# A nanobody interface with THEM4

The target is the acyl-coenzyme A thioesterase THEM4 from Frankiaceae.

Target sequence: MTVEDPIELPWHVLADYRCFGCSPHNPHGIQLRFTHRGDGLRTVFRLGRAYESYPGVVHGGLLGVIADEIMGNLIVLRTGQIPFTTGMRMRYVLPVTVGGRYECVARVRDGDGQLIHTEAEIREEDGPLVATATASYRTVSLDAARARISLDAPEIARLRQALSATGPAAETPTRSALPEESHVRVD

Starting nanobody, numbered sequentially along the chain: QVQLVESGGGLVQAGGSLRLSCAASGSISLFSAIGWYRQAPGKQRELVAVIRPYGNPEYADSVEGRSTISSDNAKNTVYLQLSSLKPEDTAVYYCNANAIFRTKSNPQNNYWGQGTQVTVSS

Backbone model:
């Protein structure tokens, strides 16, 4: 499954990254790679017999994994925030066959900075619609996400840098050093 | 390849207002951040304001309360409205945009315009 010139995901700065959906280092995973499609994302996939449900049919739950992964990474790339899925709905139109080639395309439908709605479509490559997904995500900063994900301080520092879009416009405007609410001597 | 073109600079009296425009050659919805910087002669370039697609606008302390950043996605243009201008606002104002869809063959994720001069006289 080759994607020409794939997008550099922020997660790749983590040496022990094992995401089932997109880590290139998880031998049991799908190893998705993404390109942009307009302001959204595209991935192509072909799944072998290890992913079978009924003979010759890919397990439908894996389409949910693929859709959640592409939609979540789209949010990471567009916002620099960490999304947590709050709901997802799949609609299945046609079965996905073992060894067949498919594409998934995702876009942001709307959002308000903390709650973001997305949609995805899965199609046979050059063929008909196979499934659709809609989802909602609550986003938090990397610092807030630390309470829920297992990363050490060096990993957080690397990921923070990768989640920044780099360059000056991507930075929050500089504020004066914050006075602490306790009695520190700052102006 | 994205190009950013600023306009709307010029000479203005202290207390006056200006609206700067940044027109992008591509869709501004593809950027993770787009905003404005300024650089006075002999000084470091400083952030003025930034807008993000799913966040509130953010402003430097020096212009908060007297500036407004906004976008028109249909025209691929971002605006900076400055009011109550002071002589210390005199600078070249630059548009900057960051894209997060970078690849090995297209690693650039940071784009600058050529700048527009704002001069505030007393």
């Amino acid at each position: 499954m080759t994607v020409e010139d794939p997008i550099e995901l922020p997660w790749h700065v983590l040496a022990d990254y094992r995401c089932f959906g997109c880590s290139p280092h998880n031998p049991h995973g799908i190893q998705l790679r993404f390109t942009h499609r307009g302001d959204g994302l595209r991935t192509v996939f072909r799944l072998g017999r290890a992913y079978e449900s009924y003979p010759g049919v890919v397990h439908g739950g894996l389409l949910g994994v693929i859709a959640d992964e592409i939609m979540g990474n789209l949010i990471v790339l567009r916002t620099g925030q960490i999304p947590f899925t709050t709901g997802m709905r799949m609609r299945y139109v046609l079965p996905v066959t073992v060894g067949g080639r498919y594409e998934c395309v995702a876009r942001v439908r709307d959002g308000d900075g903390q709650l973001i709605h997305t949609e995805a479509e899965i199609r046979e490559e050059d063929g008909p619609l196979v499934a659709t997904a809609t989802a909602s995500y609550r986003t938090v900063s990397l610092d807030a996400a630390r309470a829920r994900i297992s990363l050490d301080a060096p990993e957080i520092a690397r990921l923070r840098q990768a989640l920044s879009a780099t360059g000056p416009a991507a930075e929050t405007p500089t504020r004066s050093a914050l006075p602490e609410e306790s009695h520190v001597r700052v102006d | 390849q994205v190009q950013l073109v600023e306009s709307g600079g010029g000479l203005v009296q202290a207390g006056g207002s200006l609206r700067l425009s940044c027109a992008a050659s591509g869709s501004i919805s593809l950027f993770s951040a787009i905003g404005w910087y300024r650089q006075a002669p002999g000084k470091q370039r400083e952030l003025v304001a930034v807008i993000r697609p799913y966040g509130n606008p953010e402003y430097a302390d020096s212009v908060e309360g007297r500036s407004t950043i906004s976008s028109d996605n249909a025209k691929n243009t971002v605006y900076l409205q400055l009011s109550s201008l002071k002589p210390e606002d005199t600078a070249v104002y630059y548009c900057n945009a960051n894209a997060i869809f970078r690849t090995k063959s297209n690693p650039q994720n940071n784009y600058w315009g050529q700048g527009t001069q704002v001069t505030v006289s007393s």

All structures and binding effects described here are computational predictions, not measurements.

## CDR3 and the ends of the target chain

The first step, N98W in the binder's CDR3, far outperforms the starting design in silico. Asn98 makes a hydrogen bond to the backbone of target Thr166, whereas Trp98 lies along Ala165, Thr166, Gly167 and Pro168, where a helix runs into a loop. Their small side chains plausibly leave room for a broad ring. However, the pose also shifts and binder Phe101 gains contact with target Gly40, so the ring's own contacts may be only part of the explanation. This design becomes the running best.

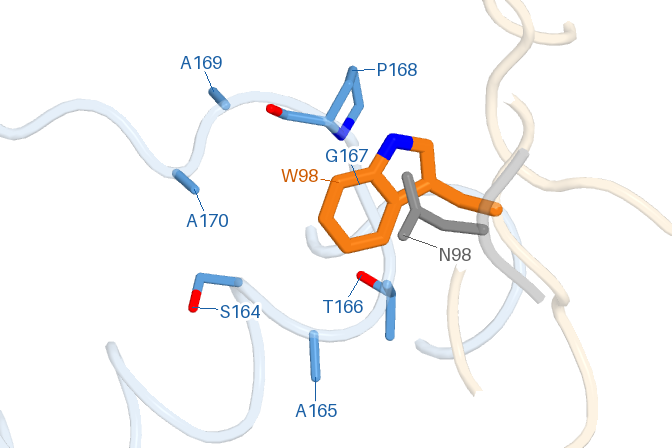
N98W beside target Ala165 to Pro168, with the old side chain in gray, the new one in orange and target residues in blue. Here and below, any dashes link polar atoms that lie close in one sampled model; the discussion ignores those that don't recur across predictions.

Next, N109Y in CDR3 leaves predicted affinity about the same. Asn109 only grazes target Ala165, while Tyr109 rests against it. The added contact brings no evident benefit, and Asn109 stays.

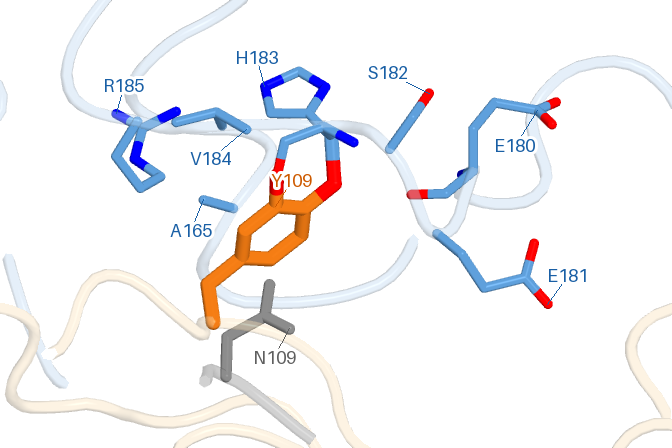
N109Y with target Ala165 and Glu180 to Arg185.

With T103K, also in CDR3, predicted affinity decreases sharply. Thr103 hydrogen-bonds to target Asp5 and fits against Asp5, Pro6 and Ile7 in the N-terminal loop. The lysine variant cannot be placed reliably on the target, so its contacts are unknown. Although a positive charge might seem to suit aspartate, the long side chain may not fit where compact threonine does. The mutation is dropped.

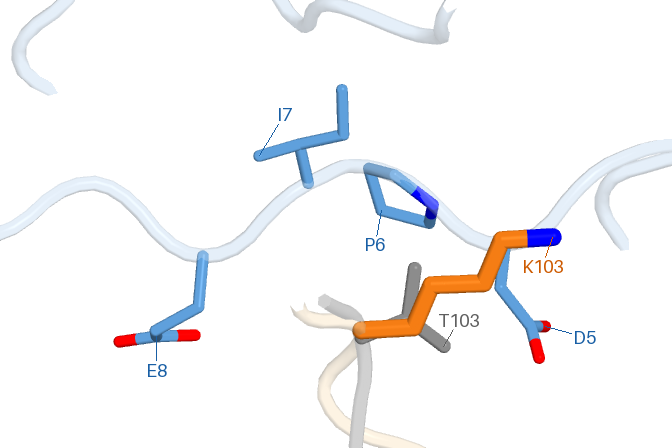
T103K with target Asp5, Pro6, Ile7 and Glu8.

## CDR2 and CDR1

G55L, in CDR2, scores above the running best. Gly55 has no lasting contact with the target, but Leu55 reaches Thr79 and Gly113, probably covering surface that glycine leaves exposed. Elsewhere, binder Arg102 settles against target Glu8, and binder Thr103 loses its hydrogen bond to target Asp5. Leu55 is carried forward alongside Trp98.

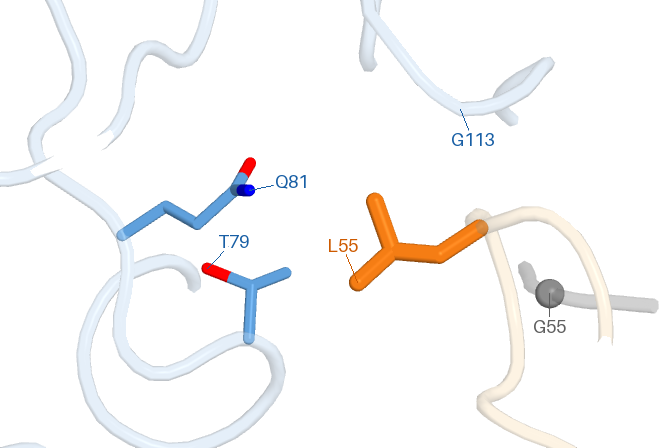
G55L with target Thr79, Gln81 and Gly113.

In CDR1, F31L underperforms the running best in silico. Both phenylalanine and leucine merely brush target Arg78, and the variant even gains contacts elsewhere, including hydrogen bonds to target Asp5. The contacts do not explain the decline. Phe31 might help shape its own loop, and it is retained.

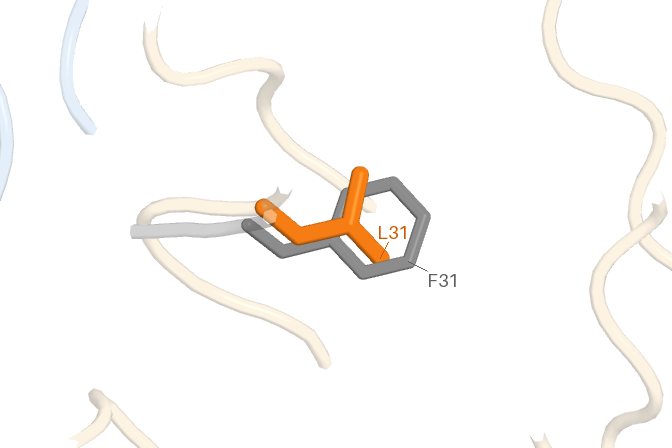
F31L, with no target residue near enough to be drawn.

The CDR2 mutation R52F scores far below the running best. Arg52 donates a hydrogen bond to the backbone of target Pro168, which a phenylalanine side chain cannot do, and Phe52 hardly reaches that residue. Binder Arg102 also loses its side-chain contact with target Glu8. The position appears to need a long polar side chain that can reach backbone carbonyls, so Arg52 stays.

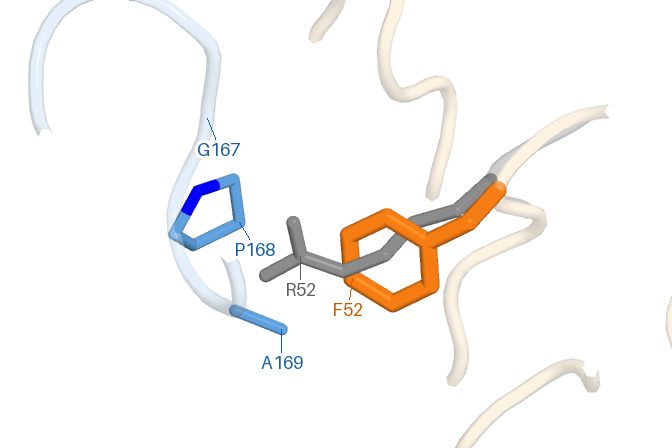
R52F with target Gly167, Pro168 and Ala169.

After L30S in CDR1, predicted affinity is essentially unchanged. Leu30 leans on target Asp39, which the shorter serine scarcely meets. Meanwhile, binder Tyr54 gains hydrogen bonds to target Asp39 and Gly111 but leaves Asp110, and binder Leu55 trades target Thr79 for Gly111. These gains and losses may cancel out. The running best keeps Leu30.

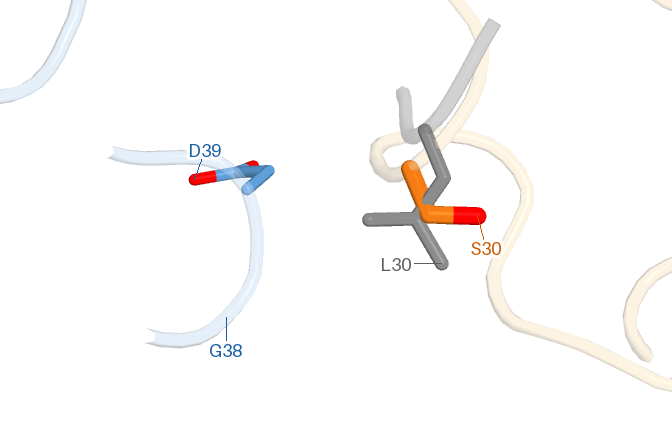
L30S with target Gly38 and Asp39.

## Contacts around target Glu8, Arg78 and Thr79

Predicted affinity decreases with R102I in CDR3. Both residues form a backbone-to-backbone hydrogen bond with target Glu8, but only arginine adds side-chain contact there. The pose shifts, and binder Asn109 loses a hydrogen bond to the backbone of target Ala165, although bonds to target Asp5 appear. A long, positive side chain plausibly suits this acidic loop better than a branched hydrocarbon does. Arg102 is kept.

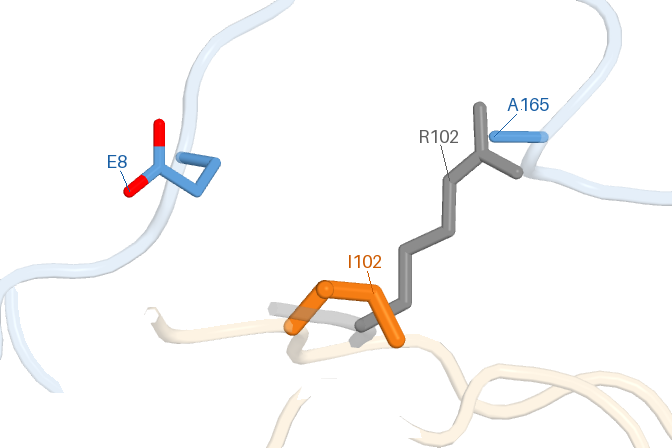
R102I with target Glu8 and Ala165.

The next step, S32G in CDR1, scores below the running best. Ser32 sits against target Arg78 and hydrogen-bonds to the backbone of Thr166, linking separate parts of the target. Glycine lacks the hydroxyl and is left with only a faint touch on Arg78. New hydrogen bonds from binder Arg52, Glu58 and Thr103 apparently fail to compensate, and the serine remains.

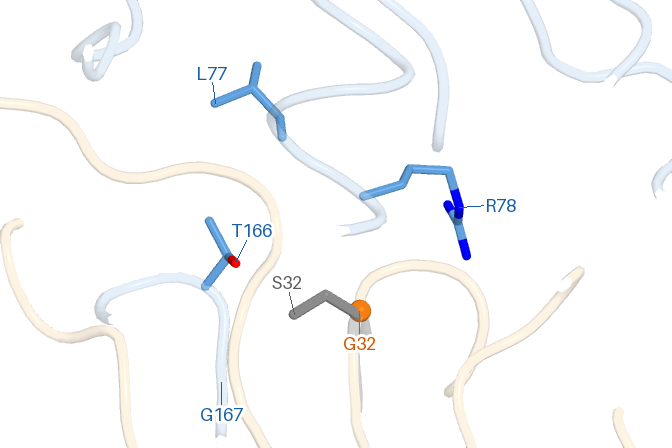
S32G with target Leu77, Arg78, Thr166 and Gly167.

Back in CDR2, L55T underperforms in silico. Leucine's contacts with target Thr79 and Gly113 disappear, and threonine, like the original glycine, finds no stable partner. Binder Ser29 also loses its backbone hydrogen bond to target Arg78. The comparison with both smaller residues suggests that this position needs enough length to reach the target. Leu55 stays.

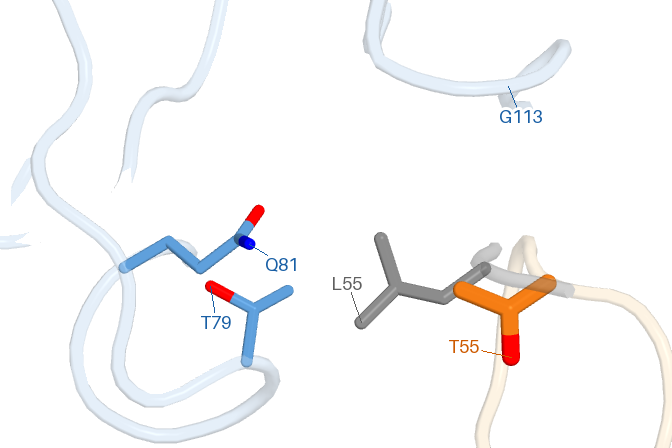
L55T with target Thr79, Gln81 and Gly113.

## The CDR3 face

F101H brings a large decrease in predicted affinity. Phe101 nestles among target Ile7, His36, Asp39, Gly40, Leu41, Leu74 and Leu77, while the histidine variant yields no trustworthy binding arrangement. Histidine is also aromatic, but it is smaller and more polar, and burying its nitrogens among leucines and isoleucine is probably costly. Phe101 is retained as a likely anchor.

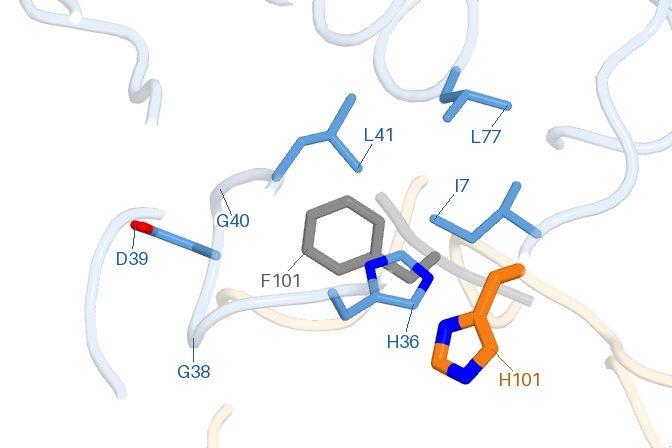
F101H with target Ile7, His36, Asp39, Gly40, Leu41 and Leu77.

With W98L, the design scores below the running best. Leucine preserves tryptophan's contacts with target Ala165, Gly167 and Pro168 but loses Thr166. The pose shifts, and binder Arg52 gives up its hydrogen bond to the backbone of target Pro168. Either loss could contribute, and a nonpolar side chain alone seems insufficient here. Trp98 stays.

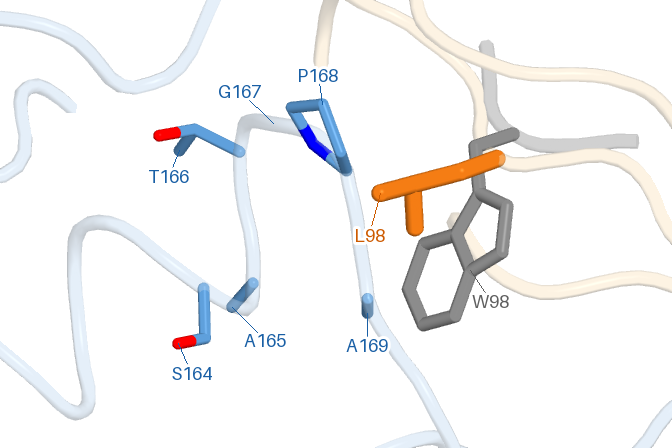
W98L with target Ser164 to Ala169.

The mutation I100L outperforms the running best in silico. Ile100 contacts target Leu77 and Arg78, and Leu100 keeps both while extending to Asp39. Because the two residues are isomers, the advantage probably comes from shape: leucine branches farther from the backbone. Neighboring contacts also adjust. Binder Arg52 now hydrogen-bonds to the backbone of target Arg78 and meets Thr79, and binder Tyr54 hydrogen-bonds to target Asp39. In exchange, binder Tyr54, Leu55 and Arg102 lose side-chain contact with target Asp110, Thr79 and Glu8, respectively. Leu100 joins Trp98 and Leu55 in the running best.

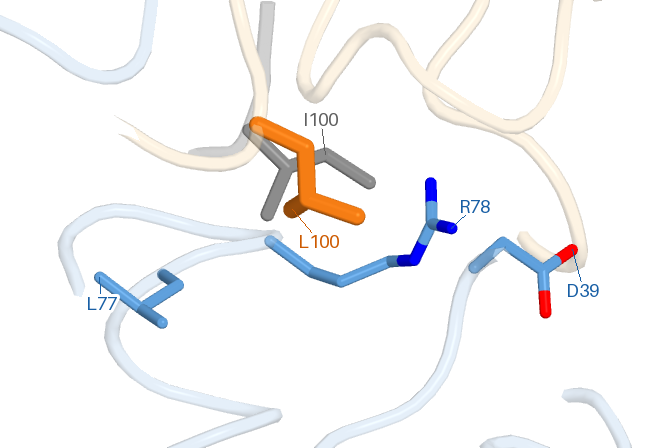
I100L with target Asp39, Leu77 and Arg78.

On this background, W98V scores about level with the running best. Of the target stretch from Ala165 to Pro168 that tryptophan covers, valine touches only Thr166. The pose shifts: binder Arg52 gains a hydrogen bond to target Thr166, and binder Tyr54 leaves target Asp39 for Asp110 and Gly113. This rearrangement may offset the smaller footprint, so bulk cannot be the whole story at position 98. Tryptophan and valine both touch Thr166 with a nonpolar side chain, which leucine does not, but the differing backgrounds make that clue tentative. Trp98 is kept.

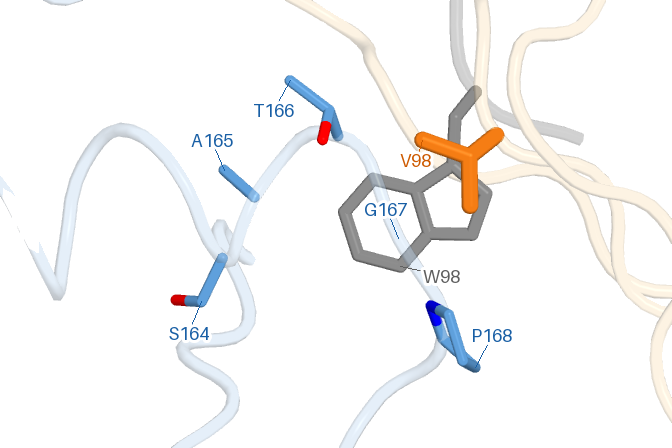
W98V with target Ser164 to Pro168.

S105F makes no appreciable difference to predicted affinity. The side chain of Ser105 hydrogen-bonds to target Asp5, whereas Phe105 lies against Asp5 and bonds to it through the backbone. Binder Thr103 also picks up target Pro6. One kind of contact seems to substitute for another, and Ser105 remains.

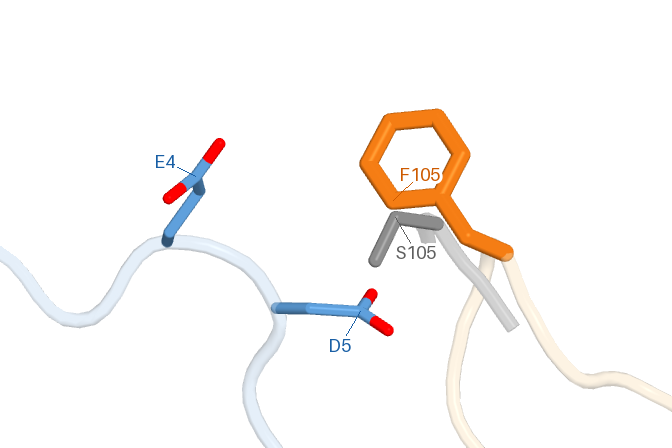
S105F with target Glu4 and Asp5.

## The whole interface

The best design overall carries G55L, N98W and I100L. It far outperforms the starting design in silico, and its interface is predicted with confidence.

Final sequence: QVQLVESGGGLVQAGGSLRLSCAASGSISLFSAIGWYRQAPGKQRELVAVIRPYLNPEYADSVEGRSTISSDNAKNTVYLQLSSLKPEDTAVYYCNAWALFRTKSNPQNNYWGQGTQVTVSS

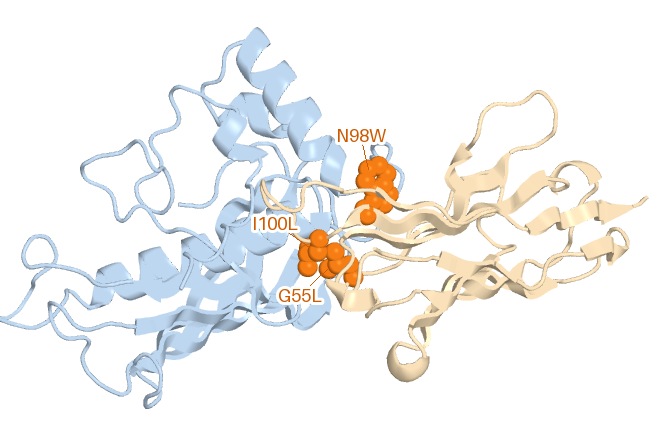
The final complex, with the target in pale blue, the binder in pale orange and side chains that differ from the start as orange spheres.

The predictions favor a nonpolar core in CDR3. Binder position 101 suits phenylalanine in the pocket lined by target Ile7, Leu41, Leu74 and Leu77, and position 100 suits leucine against target Asp39, Leu77 and Arg78. At position 98, tryptophan along target Ala165 to Pro168 is favored over asparagine and leucine, although valine does about as well in a shifted pose. In CDR2, position 55 favors the reach of leucine, which finishes against target Gly111 and Ile116.

Around this core, the predictions favor polar residues that meet the target's backbone: binder Ser32 at target Thr166, and binder Arg52 at target Arg78 and Thr166. They also favor keeping binder Thr103 and Arg102 beside the target's acidic N-terminal loop, and binder Phe31 despite its slight contact. Binder positions 30, 105 and 109 tolerate the substitutions tried.

The mutations most strongly disfavored in silico are histidine at 101, lysine at 103 and phenylalanine at 52. Smaller penalties come with leucine at 31 or 98, glycine at 32, threonine at 55 and isoleucine at 102.